The surface this binder covers is mostly helical, with a stretch of loop at one end. Leucine, methionine, phenylalanine and isoleucine side chains form a hydrophobic strip around a glycine, polar and charged residues line its edges, and the loop contributes a tyrosine. The target is an archaeal DUF86 domain-containing protein, and the binder is a 64-residue minibinder that meets it with two helices.

Target sequence: MVRDRIVRTKLQEIKENLTIVKKNLPETYEKFSKMGLVKDGIYKKIEFCIQNVIDICSILNADLELGLPADETAIIENITRHGIIDQNLSEKLKLMKGFRNILVHRYGNIHDKQAFTVINDNLGDFNQFIKEITHFLNENTVV

Starting binder: MSRLSEENAMREFIREAKEMLRQIRENGSSLRSPSILSWMQTMEANVAHVEEALEEMERARRRQ

Backbone model:
């Protein structure tokens, strides 16, 4: 049995944080690079969105008893193998996980121009995740 | 975290990221979405950035 309410709450948190990011994300890297504290806030909100993605996958892995995963990559692979998300989204989630690692650890300094580029270009990938998980939950709620 | 421990974490990140990129490329699909390519390019750039930072840290440590 899937903890539907918790999963839907986390999906809503992703939506809300994406709205704030979209409202504050400037049109150019040059503007982004000068935003100071707002830039850090954007990074933190993206980190939070990715963490919620991973947490949702972990909840589904546990609740559907897909096996004891060795790591977060294995969680994503289990969700994919069970048909909850397709291979295209699976690859995006693995790459998001890698990006979250960069945001958390920084390893000296983050490459701000590349980070801006991927954030600016790929917010829609979170919407794809929300759509596919919501579809899964709606199918399981009816059953 | 000590500098040597941080360097080891950086090496582990580099290794894991390169393996992930290799696996995605070997998936065999030539129809990858522009979104996946964008994520991959960003990951590649950050791996290179971490490699450069690691080399600087290693040189600084060895001069001591």
């Amino acid at each position: 049995m899937v903890r539907d309410r918790i999963v839907r709450t986390k999906l809503q948190e992703i939506k809300e944080n994406l709205t704030i990011v979209k409202k504050n994300l400037p049109e150019t890297y040059e503007k982004f690079s000068k935003m100071g504290l707002v830039k850090d806030g954007i990074y933190k909100k993206i980190e939070f969105c990715i963490q919620n993605v991973i947490d949702i996958c972990s909840i589904l892995n546990a609740d559907l008893e897909l096996g004891l995963p060795a790591d977060e990559t294995a969680i994503i692979e289990n969700i994919t193998r069970h048909g909850i998300i397709d291979q295209n989204l699976s690859e995006k989630l693995k790459l998001m996980k890698g990006f979250r690692n960069i945001l958390v650890h920084r390893y000296g300094n983050i490459h701000d121009k590349q980070a801006f580029t991927v954030i600016n270009d790929n917010l829609g990938d979170f919407n794809q995740f929300i759509k596919e998980i919501t579809h899964f939950l709606n199918e399981n709620t009816v059953v | 975290m000590s500098r040597l421990s941080e360097e080891n974490a950086m090496r582990e990140f580099i290794r894991e990221a390169k393996e992930m990129l290799r696996q995605i490329r070997e998936n065999g699909s030539s129809l990858r979405s522009p979104s996946i390519l964008s994520w991959m390019q960003t990951m590649e750039a950050n791996v290179a950035h971490v490699e450069e930072a690691l080399e600087e840290m290693e040189r600084a440590r060895r001069r001591q």

Every structure and binding outcome here comes from computation, and nothing has been measured. Each mutant changes the binder and is compared with the current lead, the best design up to that point.

The first mutant is M40L, on helix 2, where the methionine rests against target L95. Under M40L, predicted binding is worse, so the starting design remains the current lead. The leucine still meets L95, and binder M43 gains a contact with target F99. The contacts alone do not explain the loss, though a branched side chain may fit here less comfortably than a flexible one.

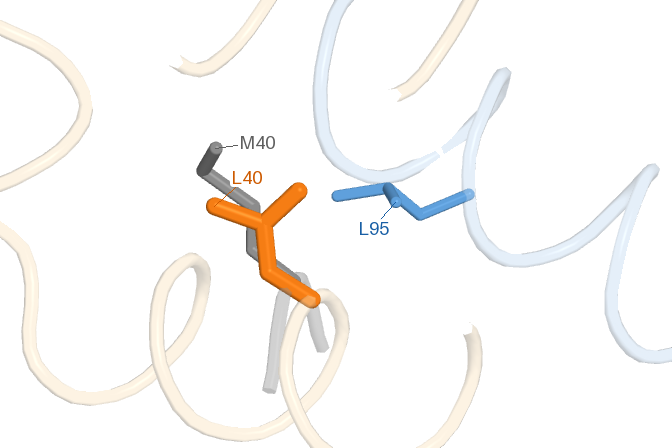
M40L beside target L95, with the old side chain in gray, the new one in orange and the target residue in blue. Each close-up shows one of several predicted models, with close polar atoms joined by dashes; the text counts only contacts that most of the models share.

A9N replaces a helix 1 alanine that only grazes target Y107. Following this mutation, the target is expected to be bound about as well as by the current lead, which is kept. The asparagine also just brushes Y107, so its amide appears to find no useful partner.

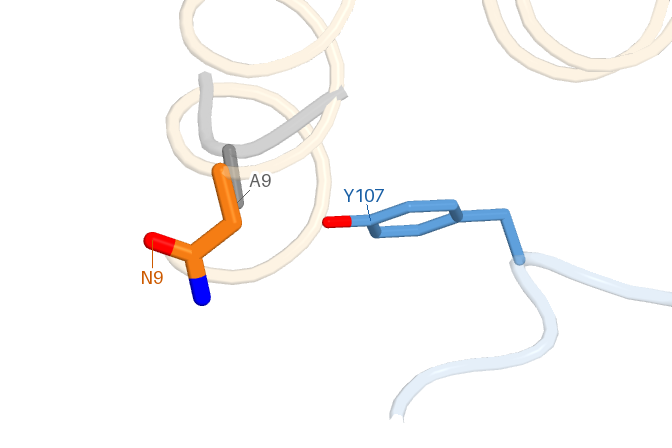
A9N beside target Y107.

S35H alters a helix 2 serine that hydrogen-bonds to target N122 and D125. For this mutant, predicted affinity falls sharply, and the serine stays. The binder can no longer be placed reliably on the target, so there are no new contacts to read. One possibility is that an imidazole ring is too large for the space.

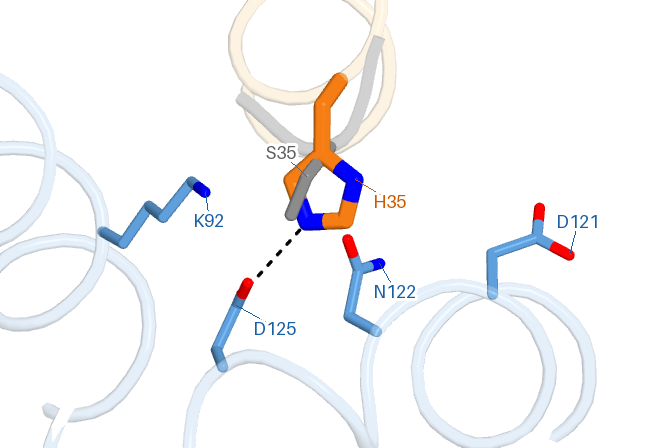
S35H with target K92, D121, N122 and D125.

L21D puts an aspartate on helix 1 in place of a leucine that scarcely reaches target L95. Applied to the current lead, it disfavors modelled binding and is dropped. The aspartate makes no lasting contact with the target. A charge near the hydrophobic strip may be costly, or the leucine may help hold the binder's own helices together.

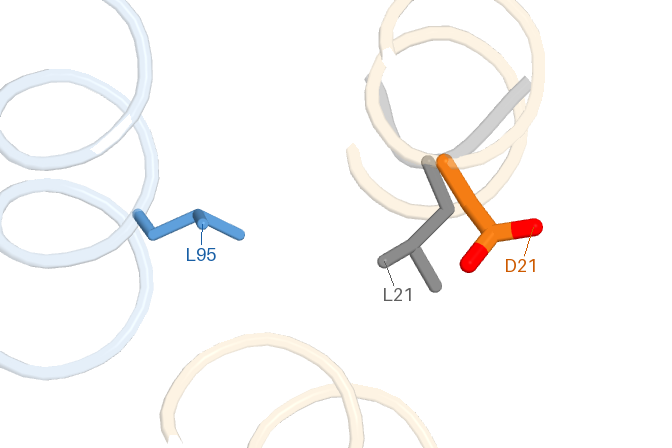
L21D near target L95.

I24F enlarges a helix 1 residue that lies against target E91 and L95. This mutant is predicted to bind more loosely, so the isoleucine is retained. The phenylalanine keeps both contacts and adds target K94, but binder N27 loses its hydrogen bond to E91. The ring may nudge this end of the helix out of position, a reminder that touching more residues need not mean fitting better.

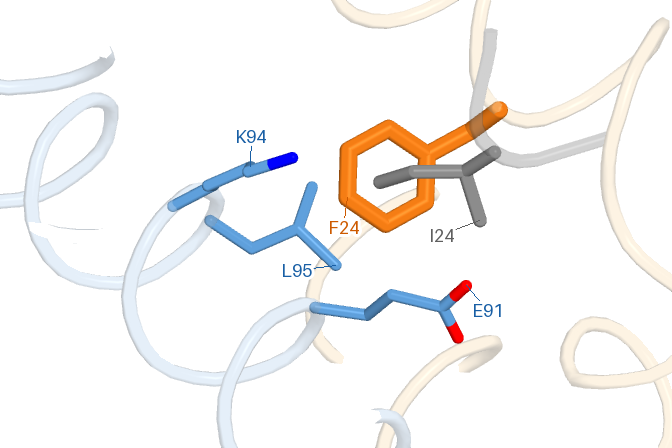
I24F with target E91, K94 and L95.

M43I changes the helix 2 methionine that sits over target G98 and I102. The prediction classes it as strongly affinity-enhancing, and it becomes the current lead. The isoleucine stays on G98 and gives up I102. Elsewhere, binder A9 settles against target Y107, binder I36 reaches target L95, and the backbone of binder S35 hydrogen-bonds to target N122, while binder S38 loses its bond to that residue. Glycine leaves a shallow hollow on a helix, and a shorter hydrophobic side chain plausibly fills it while letting the rest of the binder sit closer.

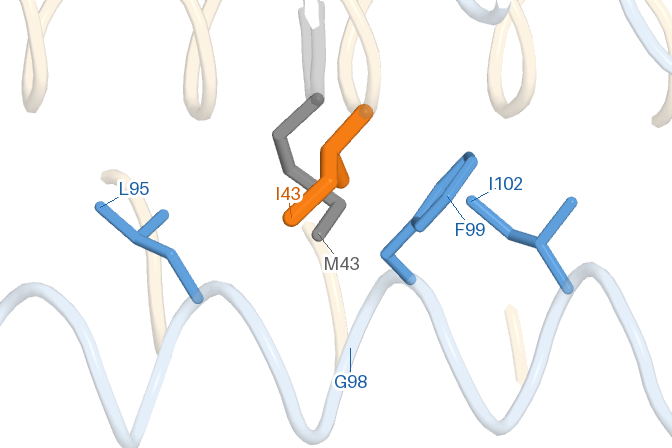
M43I with target L95, G98, F99 and I102.

With M43I in place, A53F replaces a helix 2 alanine in faint contact with target Y107. Under this mutation, computed binding is essentially unaffected, and the current lead stands. The new ring lies against target Y107 and G108, but binder H49 loses its hydrogen bond to the backbone of target N109. The gain and the loss may cancel.

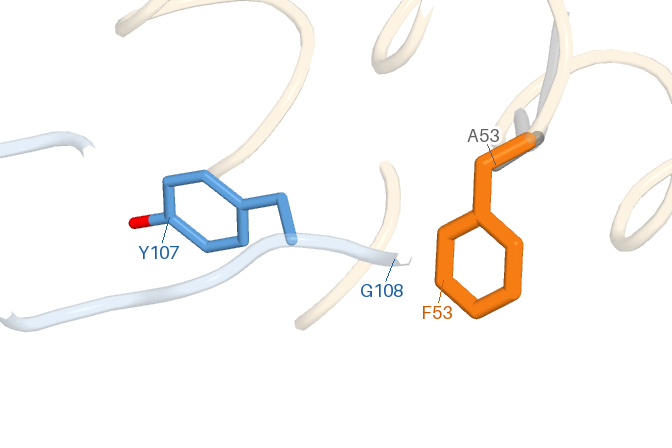
A53F with target Y107 and G108.

I36D swaps a helix 2 isoleucine, nestled against target K92 and L95, for aspartate. Following I36D, the target is expected to be bound far worse than by the current lead, and the mutation is discarded. No trustworthy arrangement of the complex emerges. Although a lysine is nearby, the site probably calls for nonpolar contact with its carbon chain and with L95, where a carboxylate would be costly to bury.

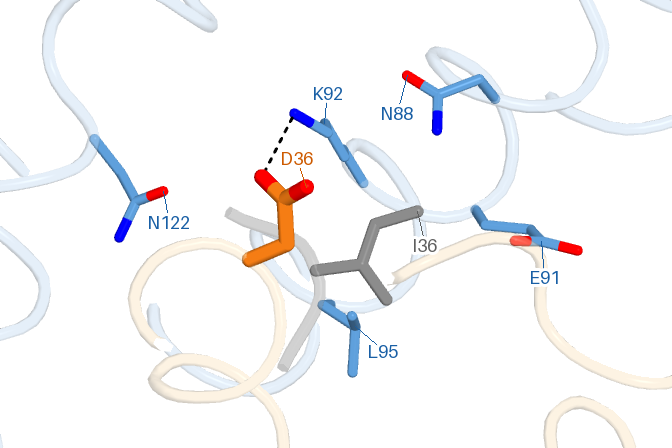
I36D with target N88, E91, K92, L95 and N122.

A45S adds a hydroxyl to a helix 2 alanine that touches target H111 and Q114. Predicted affinity stays about level, so the current lead is unchanged. The serine touches the same two residues, suggesting that this polar edge accepts either small side chain.

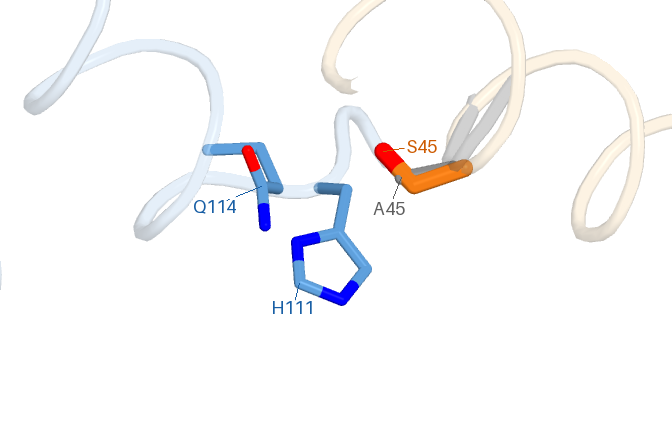
A45S with target H111 and Q114.

S35A removes the hydroxyl from the helix 2 serine, which now hydrogen-bonds to target N122 and D125 through its side chain and to N122 through its backbone. Applied to the current lead, it is roughly neutral for modelled binding and is not carried forward. The alanine keeps the backbone bond, and binder S38 regains its bond to N122, perhaps compensating. Read alongside S35H, this suggests that small size matters more here than the hydroxyl.

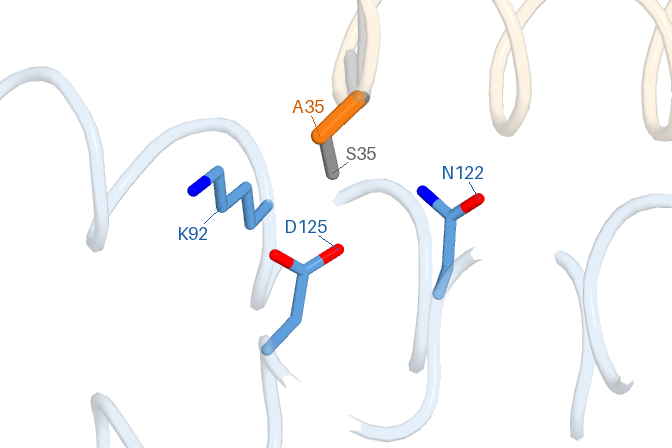
S35A with target K92, N122 and D125.

N8A changes a helix 1 asparagine that has no consistent contact with the target. The mutant is predicted to bind much like the current lead, which is retained. The alanine makes no regular contact either, as fits a position outside the interface.

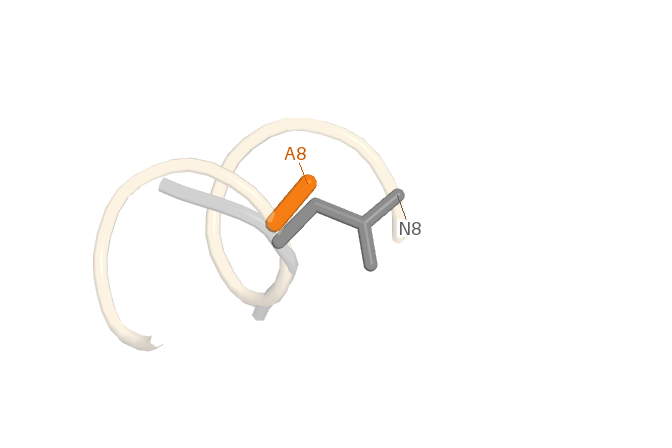
N8A, with no target residue near enough to be drawn.

I43W installs tryptophan on helix 2 where the isoleucine covers target G98. It is classed as strongly affinity-reducing in the prediction, and the isoleucine stays. The modelled complex is too uncertain to show contacts. Still, the order of isoleucine, then methionine, with tryptophan also far behind isoleucine, fits a shallow site where a bulky indole would hold the helices apart.

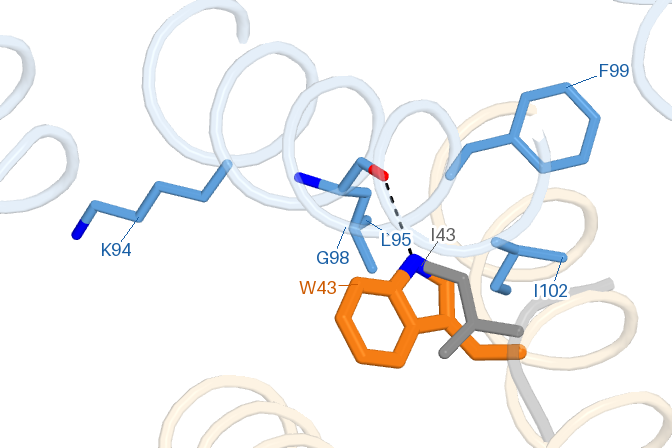
I43W with target K94, L95, G98, F99 and I102.

L31M falls in the loop between the binder's helices, where the leucine has no persistent partner on the target. Under L31M, predicted binding is about the same, and the mutation is left behind. The methionine finds no partner either, which probably explains why the exchange matters little.

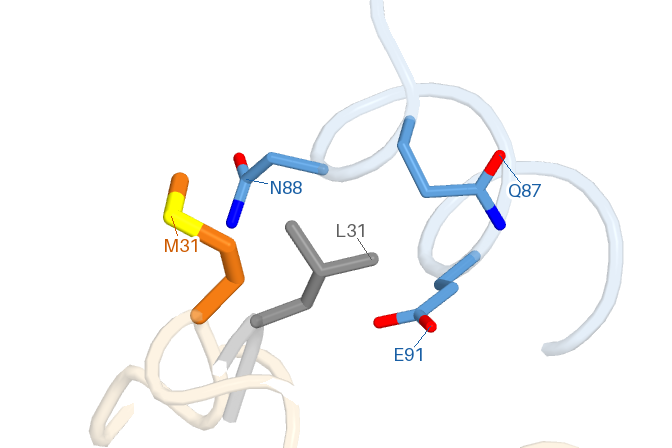
L31M with target Q87, N88 and E91.

M10F replaces a helix 1 methionine that leans on target Y107. Following M10F, the target is expected to be bound about as well as before, so the current lead holds. The phenylalanine does not keep hold of the target, and binder A9 also loses its contact with Y107. These particular contacts therefore seem to contribute little.

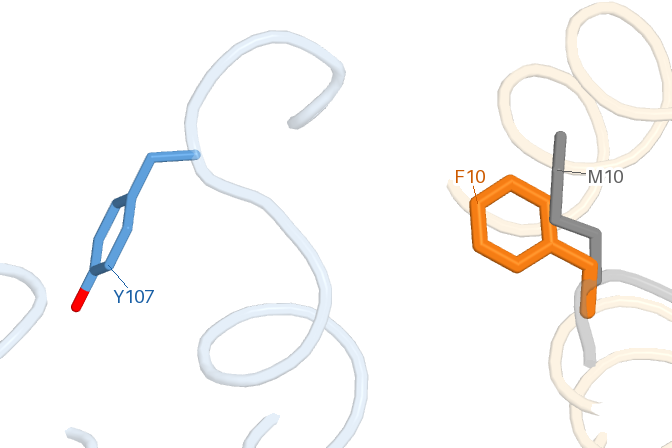
M10F near target Y107.

F13L trims a helix 1 phenylalanine that touches target N101, I102 and Y107. For this mutant, predicted affinity rises, and it becomes the current lead, carrying M43I with it. The leucine keeps N101 and Y107 but leaves I102, and binder E6 now meets Y107 in place of binder A9. The smaller side chain may let helix 1 lie more easily against the target, though the contacts do not settle the reason.

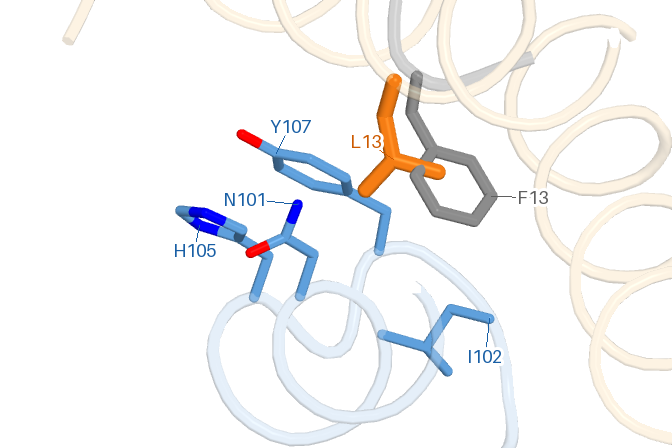
F13L with target N101, I102, H105 and Y107.

M20F puts a ring on helix 1 where the methionine lies across target K94 and L95. Applied to the current lead, it strongly disfavors predicted binding and is rejected. The phenylalanine touches the same pair and binder I43 gains L95, but binder L13 loses target N101. That modest change hardly accounts for so large a drop, although a rigid ring may prop up the helix where methionine can bend to fit.

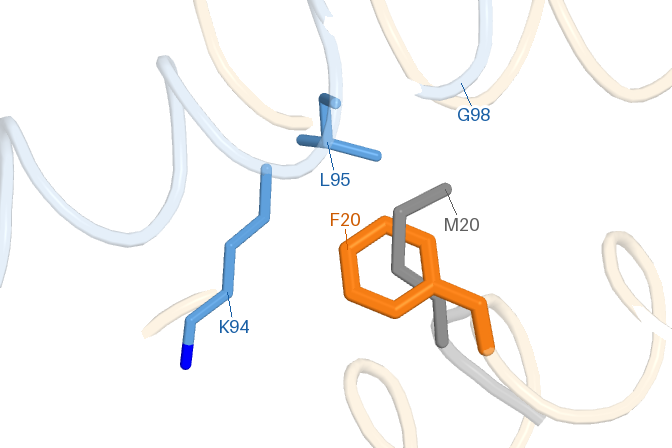
M20F with target K94, L95 and G98.

The best design overall is F13L+M43I, which is predicted to bind far better than the starting binder and has a confidently modelled interface.

Final binder: MSRLSEENAMRELIREAKEMLRQIRENGSSLRSPSILSWMQTIEANVAHVEEALEEMERARRRQ

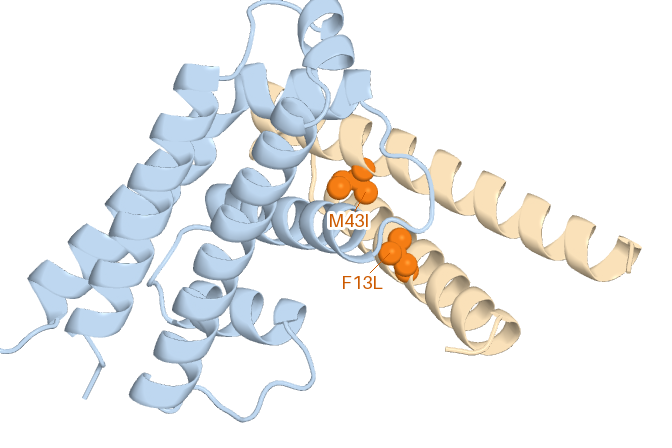
The final complex, with the target in pale blue, the binder in pale orange and the side chains changed by F13L+M43I as orange spheres.

The predictions favor a binder that covers this target's hydrophobic strip with closely fitting nonpolar side chains. Binder M20, I24, I36 and M40 gather around target L95, a compact isoleucine at binder position 43 covers target G98 and F99, and leucine does better than phenylalanine at binder position 13, beside target N101 and Y107. Binder W39 spans target L95, M96, F99, V118 and N122 and hydrogen-bonds to D125, so it looks like an anchor, although no mutant tests it. Also untested are the polar links around the rim: a salt bridge from binder E16 to target K97, a hydrogen bond from binder N27 to target E91, and bonds from binder T42, N46 and H49 to the target's backbone.

The predictions also favor a small residue, serine or alanine, at binder position 35, and are indifferent to the substitutions tried at 8, 9, 10, 31, 45 and 53. They argue against aspartate in place of the hydrophobic residues at 21 and 36, against leucine at 40, and against bulky rings at 20, 24, 35 and 43, where a close fit appears to matter more than added size.